User: The target is the Mth938-like domain-containing protein from Alphaproteobacteria.

Target sequence: MSEDKTQIIDLLKTSNKKPTVIRNHSEKGFFVDNRLYQHSIIIDTFSVRKWKLRNKKIEESDFNFLDNLNSYPELVLLGVGNIIEEPFFEIRSKMSKLSIPIEIMTTPAACRTWNVLLSEGRNSLACIKHEY

Starting minibinder sequence: SREETLENILEILEDLGIGSPAAEALKAAIREEMKREPSPEADERARALIRRHFAVVREWNRRRQ

Predicted starting complex, target first:
């Protein structure tokens, strides 16, 4: 475990970037590294950006940004809010067609899972809905 | 840290409400490991627990498809 954390830190030092550790999630948003994001986020090892959800319900089109990537992540982690209100068949179908594994869970679980994935050095991407 | 990661995976299992026998056994193993002193052997055991954790979550997610 400590070796995995050291490996991530060493990689980020050579890339000249801070790790995107989700330190807290509250009513105000996600505190990632040293910055507060008051919205839903798309997060990878090196960056955090705004996830613009078209509607309250997460839809297949909210993942269209994946079509523009040069390479796919090894895993997509999806945080859907406080409860998992549906099976998300359309989203699962899209990810299957792209051959991208997806894990769907609540936002609190997704935040903790993201930090574990980051500490393991996994090439993952998370889409996390802000709902507190 | 090893302890922080073990706490996180324990909290994930509780937050998701995974109640399978495999999940209950895993939580018990995590709690016992958290009582142990740091060592290279403890690091290896923690890596194994993390692998078990992702397998449990993956199966839980698969059953919901």
């Amino acid at each position: 475990m400590s070796e995995d954390k050291t490996q991530i830190i060493d990689l980020l030092k050579t890339s000249n970037k801070k790790p995107t550790v989700i330190r807290n999630h509250s009513e105000k948003g996600f505190f990632v590294d040293n910055r507060l994001y008051q919205h839903s986020i798309i997060i990878d090892t090196f960056s955090v950006r705004k996830w613009k959800l078209r509607n309250k319900k997460i839809e297949e089109s909210d993942f269209n940004f994946l079509d523009n990537l040069n390479s796919y992540p090894e895993l997509v982690l999806l945080g859907v809010g406080n409860i998992i209100e549906e099976p998300f068949f359309e989203i699962r179908s899209k990810m299957s067609k792209l051959s991208i594994p997806i894990e769907i869970m609540t936002t609190p679980a997704a935040c903790r899972t993201w930090n574990v994935l980051l500490s393991e050095g996994r090439n993952s991407l998370a889409c996390i809905k802000h709902e507190y | 840290s090893r302890e922080e990661t073990l706490e996180n995976i324990l909290e994930i299992l509780e937050d998701l409400g995974i109640g399978s026998p495999a999940a209950e056994a895993l939580k018990a193993a995590i709690r016992e490991e958290m009582k142990r002193e740091p060592s290279p052997e403890a690091d290896e055991r923690a890596r194994a627990l993390i692998r078990r954790h992702f397998a449990v979550v993956r199966e839980w997610n698969r059953r919901r498809q």

All structures and outcomes here are computed, and none has been confirmed by experiment.

The first mutant has asparagine in place of Arg47, which sits in the binder's third helix and grazes the target's Met1. Is my colleague right that it is predicted to bind more poorly than the starting design?

Model: Yes, far more poorly, so the starting design remains the current lead. Asn47 makes no lasting contact with the target. Losing so faint a touch doesn't explain the drop, though asparagine may suit a helix less well.

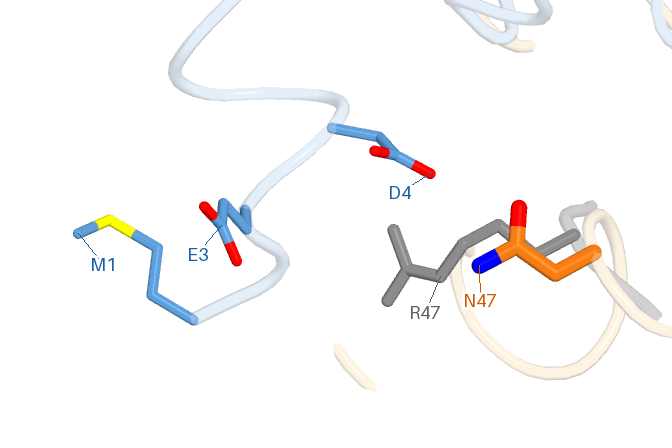
Asparagine in place of Arg47 near the target's Met1, Glu3 and Asp4, with the old side chain gray, the new one orange and target residues blue. Dashes in these pictures mark polar contacts in a single prediction; the text follows the consensus of the predictions, so the two can differ.

User: Glu11, in the binder's first helix, rests against the target's Arg112. With phenylalanine in its place, is predicted binding more or less avid?

Model: More avid, it seems, and this mutant becomes the current lead. Phe11 lies against both Arg112 and Pro108 of the target, while the binder's Ile12 gains contact with Ala109. The aromatic ring probably covers the proline and the arginine's hydrocarbon stem better than glutamate can.

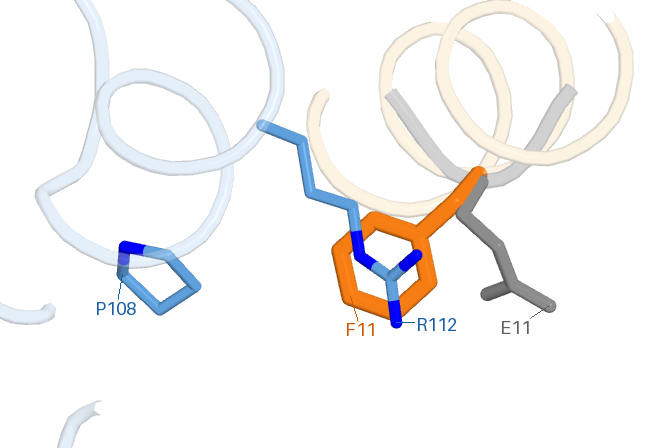
Phenylalanine in place of Glu11, with the target's Pro108 and Arg112.

User: Next come aspartate in place of Asn8, which hydrogen-bonds to the target's Arg112, and tryptophan in place of Val57, which skims its Glu103 and Met105. Would you expect them to destabilise the complex?

Model: Yes, the complex is likely much destabilised, and neither is kept. Asp8 forms a salt bridge with Arg112, and Trp57 meets the target's Ile84, Met105 and Ala109. But the binder shifts, parting its Ile9 from Val116, Phe11 from Pro108 and Leu16 from Met105. The bulky ring may displace it, though the substitutions aren't tested separately.

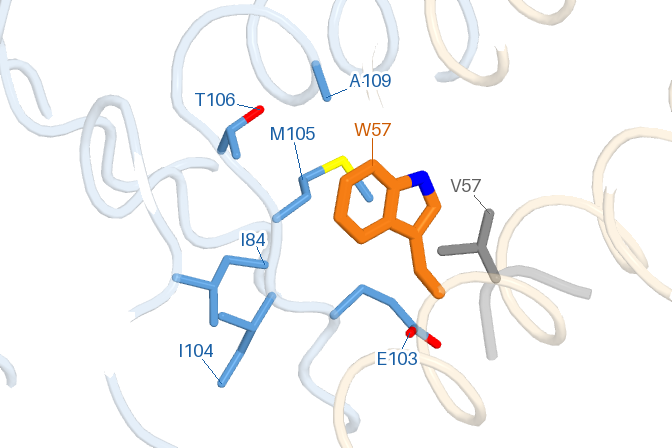
Tryptophan in place of Val57, with target residues including Ile84, Met105 and Ala109.

User: Ile50, in the binder's third helix, leans on the target's Glu120. Does a mutant with leucine in its place hold on more tightly?

Model: Seemingly not; its predicted grip loosens, and Ile50 stays. Leu50 keeps Glu120 and adds the target's Val116, which gains the binder's Asn8 but loses its Thr5. Leucine's different branching may disturb how the helices settle around that valine.

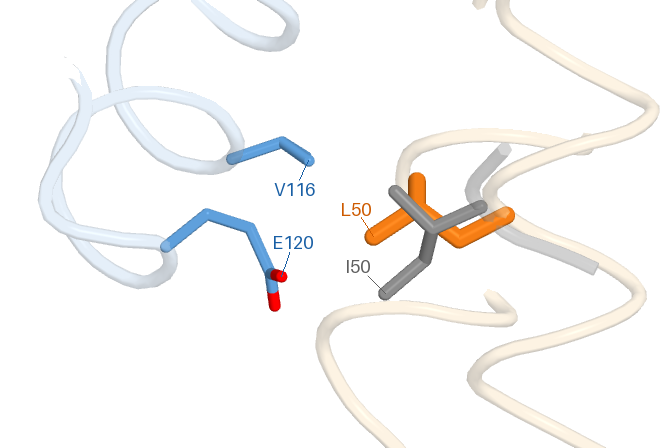
Leucine in place of Ile50, with the target's Val116 and Glu120.

User: Near the binder's C-terminus, Trp60 and Arg64 both touch the target's Ile84. Choose one label for aspartate in place of Trp60 with tyrosine in place of Arg64: beneficial, detrimental or neutral.

Model: Strongly detrimental in the prediction, so the lead is unchanged. The binder has no reliable placement from which to read contacts. A small charged group would cover isoleucine poorly compared with tryptophan, but the tyrosine could also contribute.

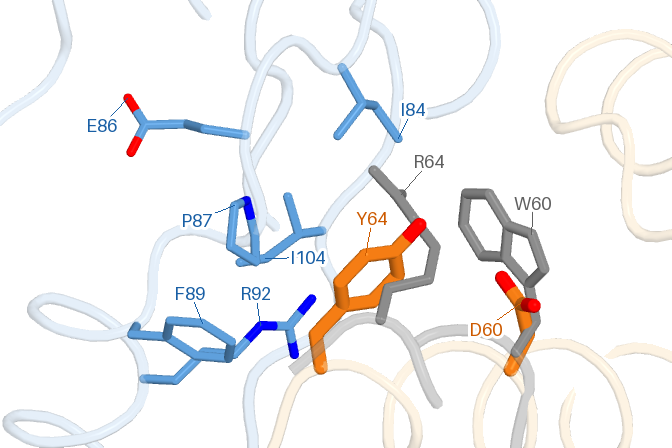
Aspartate in place of Trp60 and tyrosine in place of Arg64, with target residues including Ile84, Phe89 and Arg92.

User: Now take threonine in place of Ile50, the binder residue against the target's Glu120. My colleague expects poorer binding than the current lead's. Do the predictions agree?

Model: Yes, by a wide margin, so isoleucine stays. Threonine only brushes the target's Val116 and Glu120. Taken with leucine, this suggests that the position needs both isoleucine's nonpolar bulk and its shape.

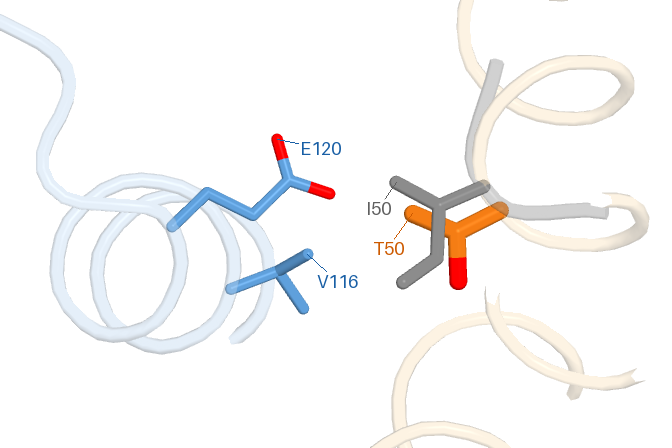
Threonine in place of Ile50, with the target's Val116 and Glu120.

User: In the current lead, Asn8 hydrogen-bonds to the target's Arg112 and Asp15 to its Thr106. With aspartate in place of Asn8 and glutamate in place of Asp15, is predicted binding more or less avid?

Model: Far more avid, it seems, and both join Phe11 in the current lead. Asp8 forms a salt bridge with Arg112. Glu15 keeps the Thr106 bond and also nestles against the target's Pro108 and Ala109. Charge pairing and longer reach could each help, but their shares can't be separated.

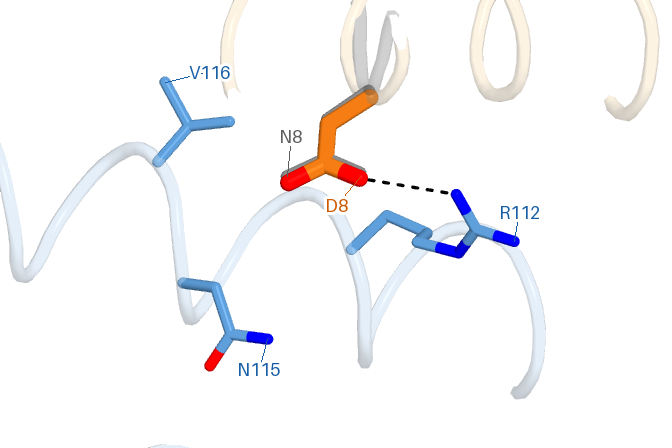
Aspartate in place of Asn8, with the target's Arg112, Asn115 and Val116.

User: The binder's Glu7 just reaches the target's Arg112, the salt-bridge partner of Asp8. Would you expect aspartate in place of Glu7 and glycine in place of Asp8 to destabilise the complex?

Model: Yes, it is likely much destabilised, and the lead stands. No dependable binding arrangement emerges. Glycine cannot make the salt bridge and tends to loosen helices, though the shorter acid at position 7 may matter too.

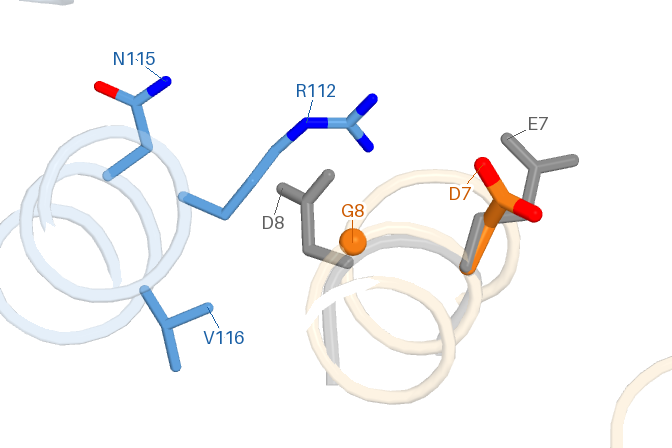
Aspartate in place of Glu7 and glycine in place of Asp8, overlaid on the lead's pose by the target's Arg112, Asn115 and Val116.

User: Arg58, in the binder's third helix, has only a glancing contact with the target's Glu103. Does alanine in its place give a tighter hold?

Model: Seemingly not; the predicted grip stays similar, and the lead keeps arginine. Ala58 is likewise barely within reach of Glu103, so the opposite charges apparently contribute little here.

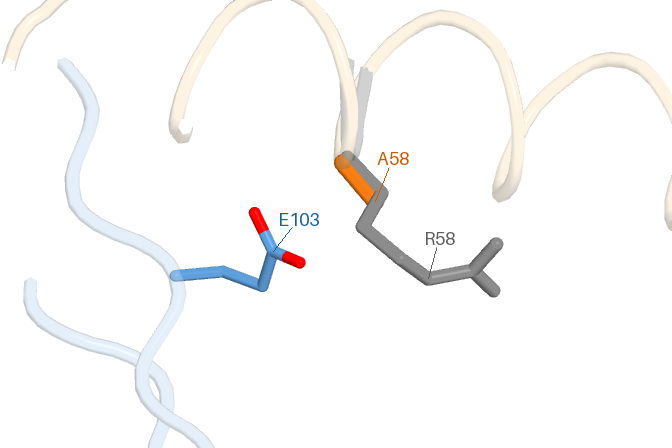
Alanine in place of Arg58, with the target's Glu103.

User: The binder's Ile12 sits against the target's Ala109, Arg112 and Thr113. Is aspartate in its place beneficial, detrimental or neutral?

Model: Strongly detrimental, as modelled, and it is dropped. The binder docks differently, with Asp12 touching the target's Met105 and Ala109 and hydrogen-bonding to Thr106, backbone included. The original site probably resists burying a charge, and the new bonds don't compensate.

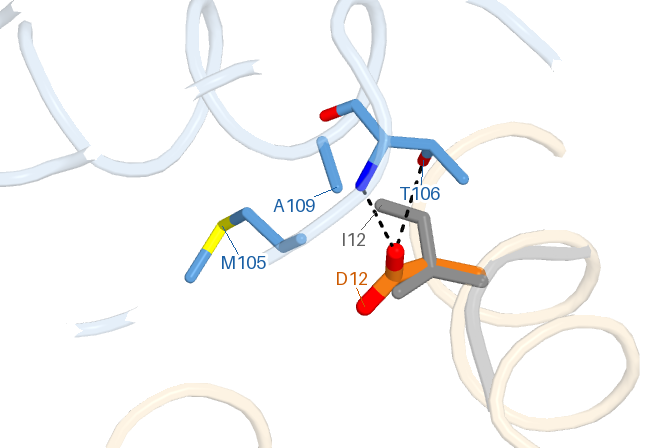
Aspartate in place of Ile12, with the old binder overlaid on the new pose by the target's Met105, Thr106 and Ala109.

User: The binder's Phe11 covers the target's Pro108 and Arg112, while Asn61 hydrogen-bonds to Arg92, Glu103 and the Ile104 backbone. Is my colleague right to predict poorer binding with glutamate in place of Phe11 and glutamine in place of Asn61?

Model: Yes, much poorer in the prediction, which leaves the docking uncertain. Neither is kept. Restoring glutamate gives up the ring that helped earlier, and the longer glutamine may overshoot asparagine's partners, though its own effect isn't isolated.

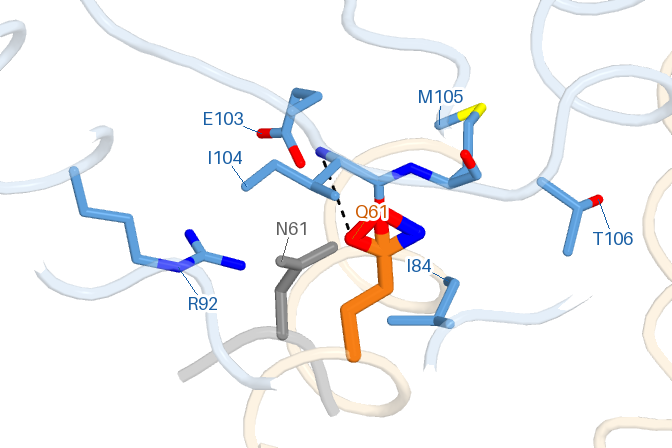
Glutamine in place of Asn61, with target residues including Arg92, Glu103 and Ile104.

User: The binder's Ile9 rests on the target's Val116, and Val57 skims Glu103 and Met105. With methionine in place of Ile9 and leucine in place of Val57, is predicted binding more or less avid?

Model: Apparently neither; it looks about the same, so the lead stands. Met9 only grazes Val116, Leu57 lightly touches the target's Glu103, Met105 and Thr113, and the binder's Phe54 gains Thr113. Small losses and gains may cancel in these conservative nonpolar swaps.

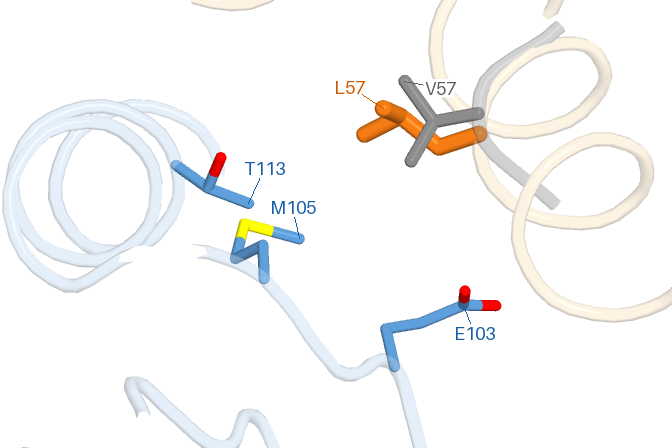
Leucine in place of Val57, with the target's Glu103, Met105 and Thr113.

User: Consider histidine in place of Phe11, which lies on the target's Pro108 and Arg112, with valine in place of Phe54, which lies on its Val116 and Leu117. Would you expect a destabilised complex?

Model: Yes, likely severely, and both phenylalanines stay. The binder's position can't be predicted with confidence. Histidine is more polar and valine much smaller, so either could reduce the nonpolar cover on the target's helix.

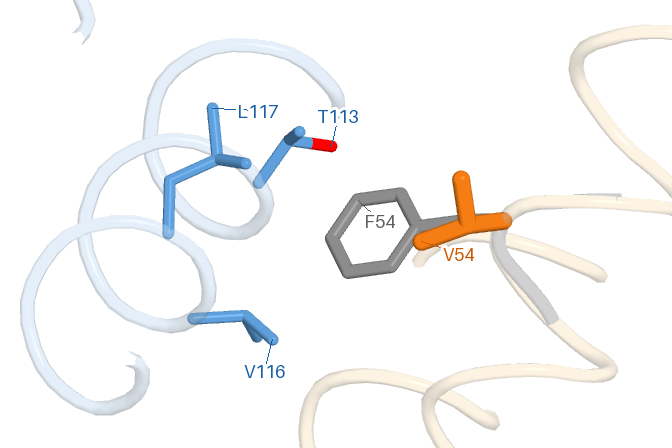
Valine in place of Phe54, overlaid on the lead's pose by the target's Thr113, Val116 and Leu117.

User: The binder's Glu15 hydrogen-bonds to the target's Thr106 and touches Pro108 and Ala109. Does asparagine in its place hold on more tightly?

Model: Seemingly not; the predicted grip loosens greatly, with no trustworthy pose, and Glu15 stays. Asparagine is shorter and uncharged. Since the similarly short aspartate bonded to Thr106 in earlier leads, the carboxylate probably matters as well as reach.

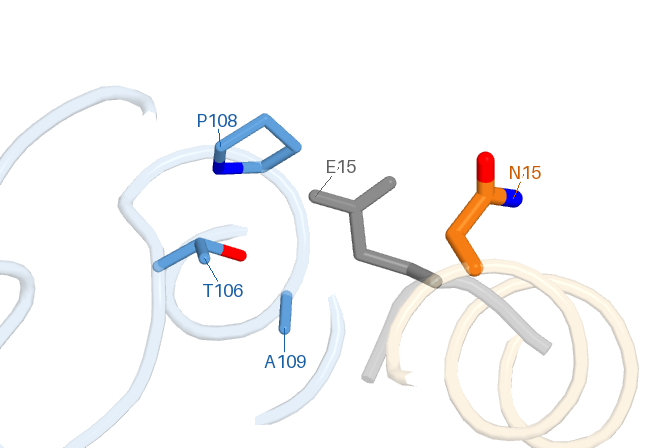
Asparagine in place of Glu15, overlaid on the lead's pose by the target's Thr106, Pro108 and Ala109.

User: Which label fits glycine in place of Asp8, the partner of the target's Arg112, with leucine in place of Glu15, the partner of its Thr106: beneficial, detrimental or neutral?

Model: Highly detrimental in the prediction, so the lead holds. No clear binding mode is found. Neither new residue can replace the polar side-chain interaction it removes, and either loss might be enough.

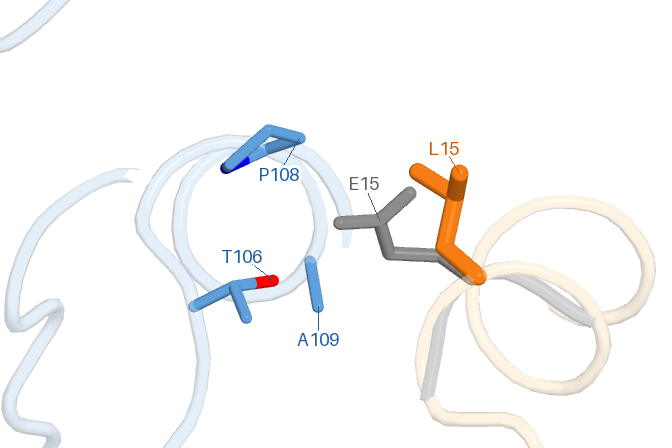
Leucine in place of Glu15, overlaid on the lead's pose by the target's Thr106, Pro108 and Ala109.

User: Another mutant has arginine in place of Asp8, which pairs with the target's Arg112, and tyrosine in place of Arg58, which grazes its Glu103. My colleague expects poorer binding. Is that the prediction?

Model: Yes, far poorer, with no credible docking, and neither is kept. Arg8 would set a positive charge beside Arg112. Repulsion is the likelier cause, since position 58 tolerates alanine, but tyrosine isn't tested alone.

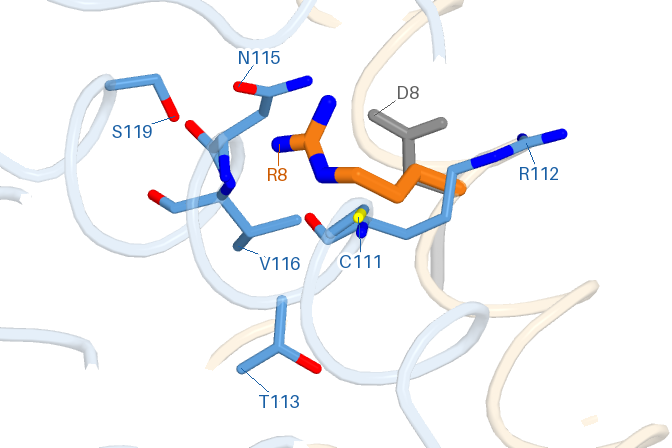
Arginine in place of Asp8, overlaid on the lead's pose by target residues including Arg112, Asn115 and Val116.

User: The binder's Glu15 bonds to the target's Thr106, and Leu16 meets its Met105 and Ala109. With leucine in place of Glu15 and phenylalanine in place of Leu16, is predicted binding more or less avid?

Model: Much less avid, it seems, and the lead is unchanged. The binder's placement is unresolved. Losing the carboxylate could account for this, although the larger ring might also crowd Met105.

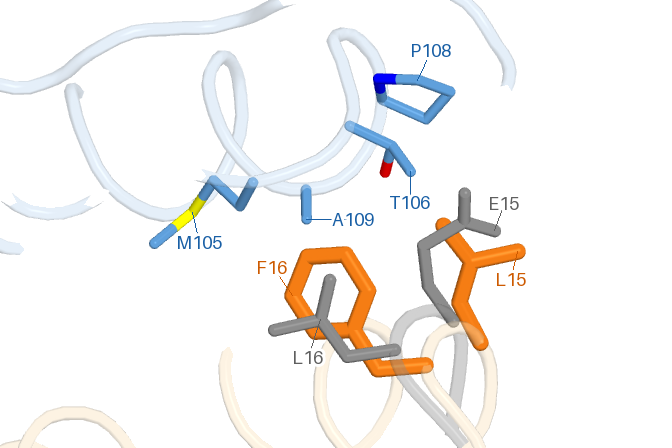
Leucine in place of Glu15 and phenylalanine in place of Leu16, overlaid on the lead's pose by the target's Met105, Thr106, Pro108 and Ala109.

User: Would you expect histidine in place of Arg58, at the fringe of the target's Glu103, to destabilise the complex?

Model: No, stability likely stays about the same, and the lead keeps arginine. His58 hydrogen-bonds to Glu103 without an evident gain, perhaps because a bond at the interface's edge competes with water.

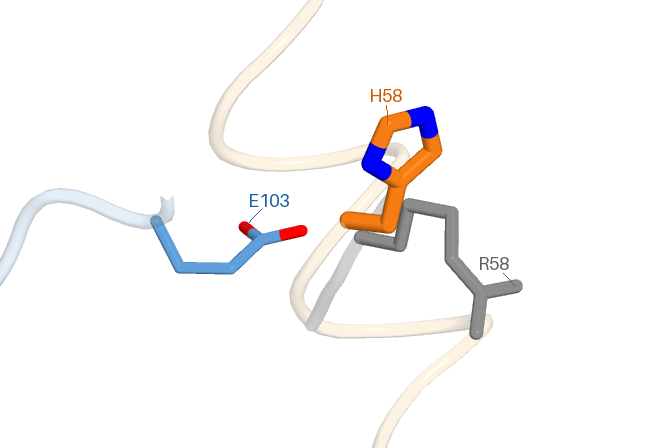
Histidine in place of Arg58, with the target's Glu103.

User: Take valine in place of Glu15, which bonds to the target's Thr106, and valine in place of Gln65, the binder's tail residue against the target's Arg92. Is the hold tighter?

Model: Seemingly not; the predicted grip loosens sharply, no convincing pose appears, and neither is kept. Valine's side chain cannot bond to Thr106, which fits the other losses at position 15, but the tail's contribution is unknown.

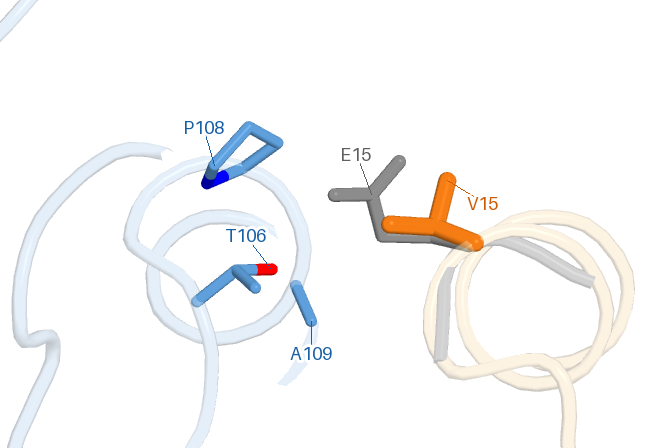
Valine in place of Glu15, overlaid on the lead's pose by the target's Thr106, Pro108 and Ala109.

User: Which design is best overall?

Model: The one with aspartate in place of Asn8, phenylalanine in place of Glu11 and glutamate in place of Asp15. It is predicted to bind far better than the starting design, with a confidently modelled interface.

Final sequence: SREETLEDILFILEELGIGSPAAEALKAAIREEMKREPSPEADERARALIRRHFAVVREWNRRRQ

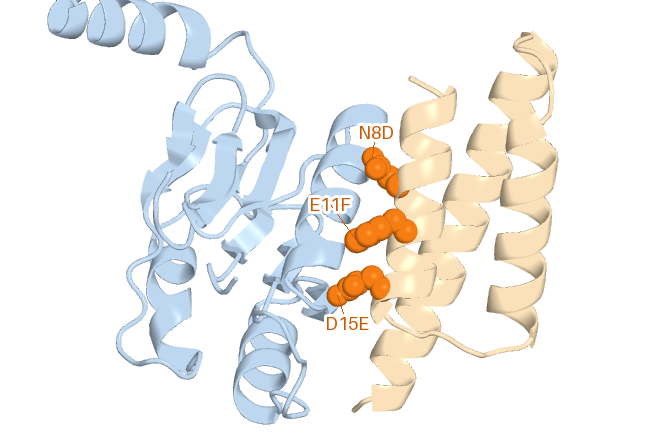
The whole final complex, with the target pale blue, the binder pale orange and the side chains that differ from the start as orange spheres.

User: What does this target want from a binder?

Model: On the binder's first helix, the predictions favor nonpolar residues flanked by acids. Phe11 covers the target's Pro108 and Arg112, and Ile12 fits against Ala109, Arg112 and Thr113. On either side, Asp8 pairs with Arg112 and Glu15 bonds to Thr106.

On the third helix, they favor isoleucine at position 50, against the target's Glu120. The best design also keeps Phe54 on Val116 and Leu117, Trp60 on Ile84, and Asn61 bonded to Arg92, Glu103 and Ile104, though these are only tested in paired substitutions. Position 58 tolerates alanine or histidine, and positions 9 and 57 accept modest nonpolar swaps together.

The predictions argue against aspartate at 12, losing the acid at 15, leucine or threonine at 50 and asparagine at 47. Less certainly, they disfavor glycine or arginine at 8 and tryptophan at 57. An added contact is no guarantee of better predicted binding, especially if the binder moves to make it.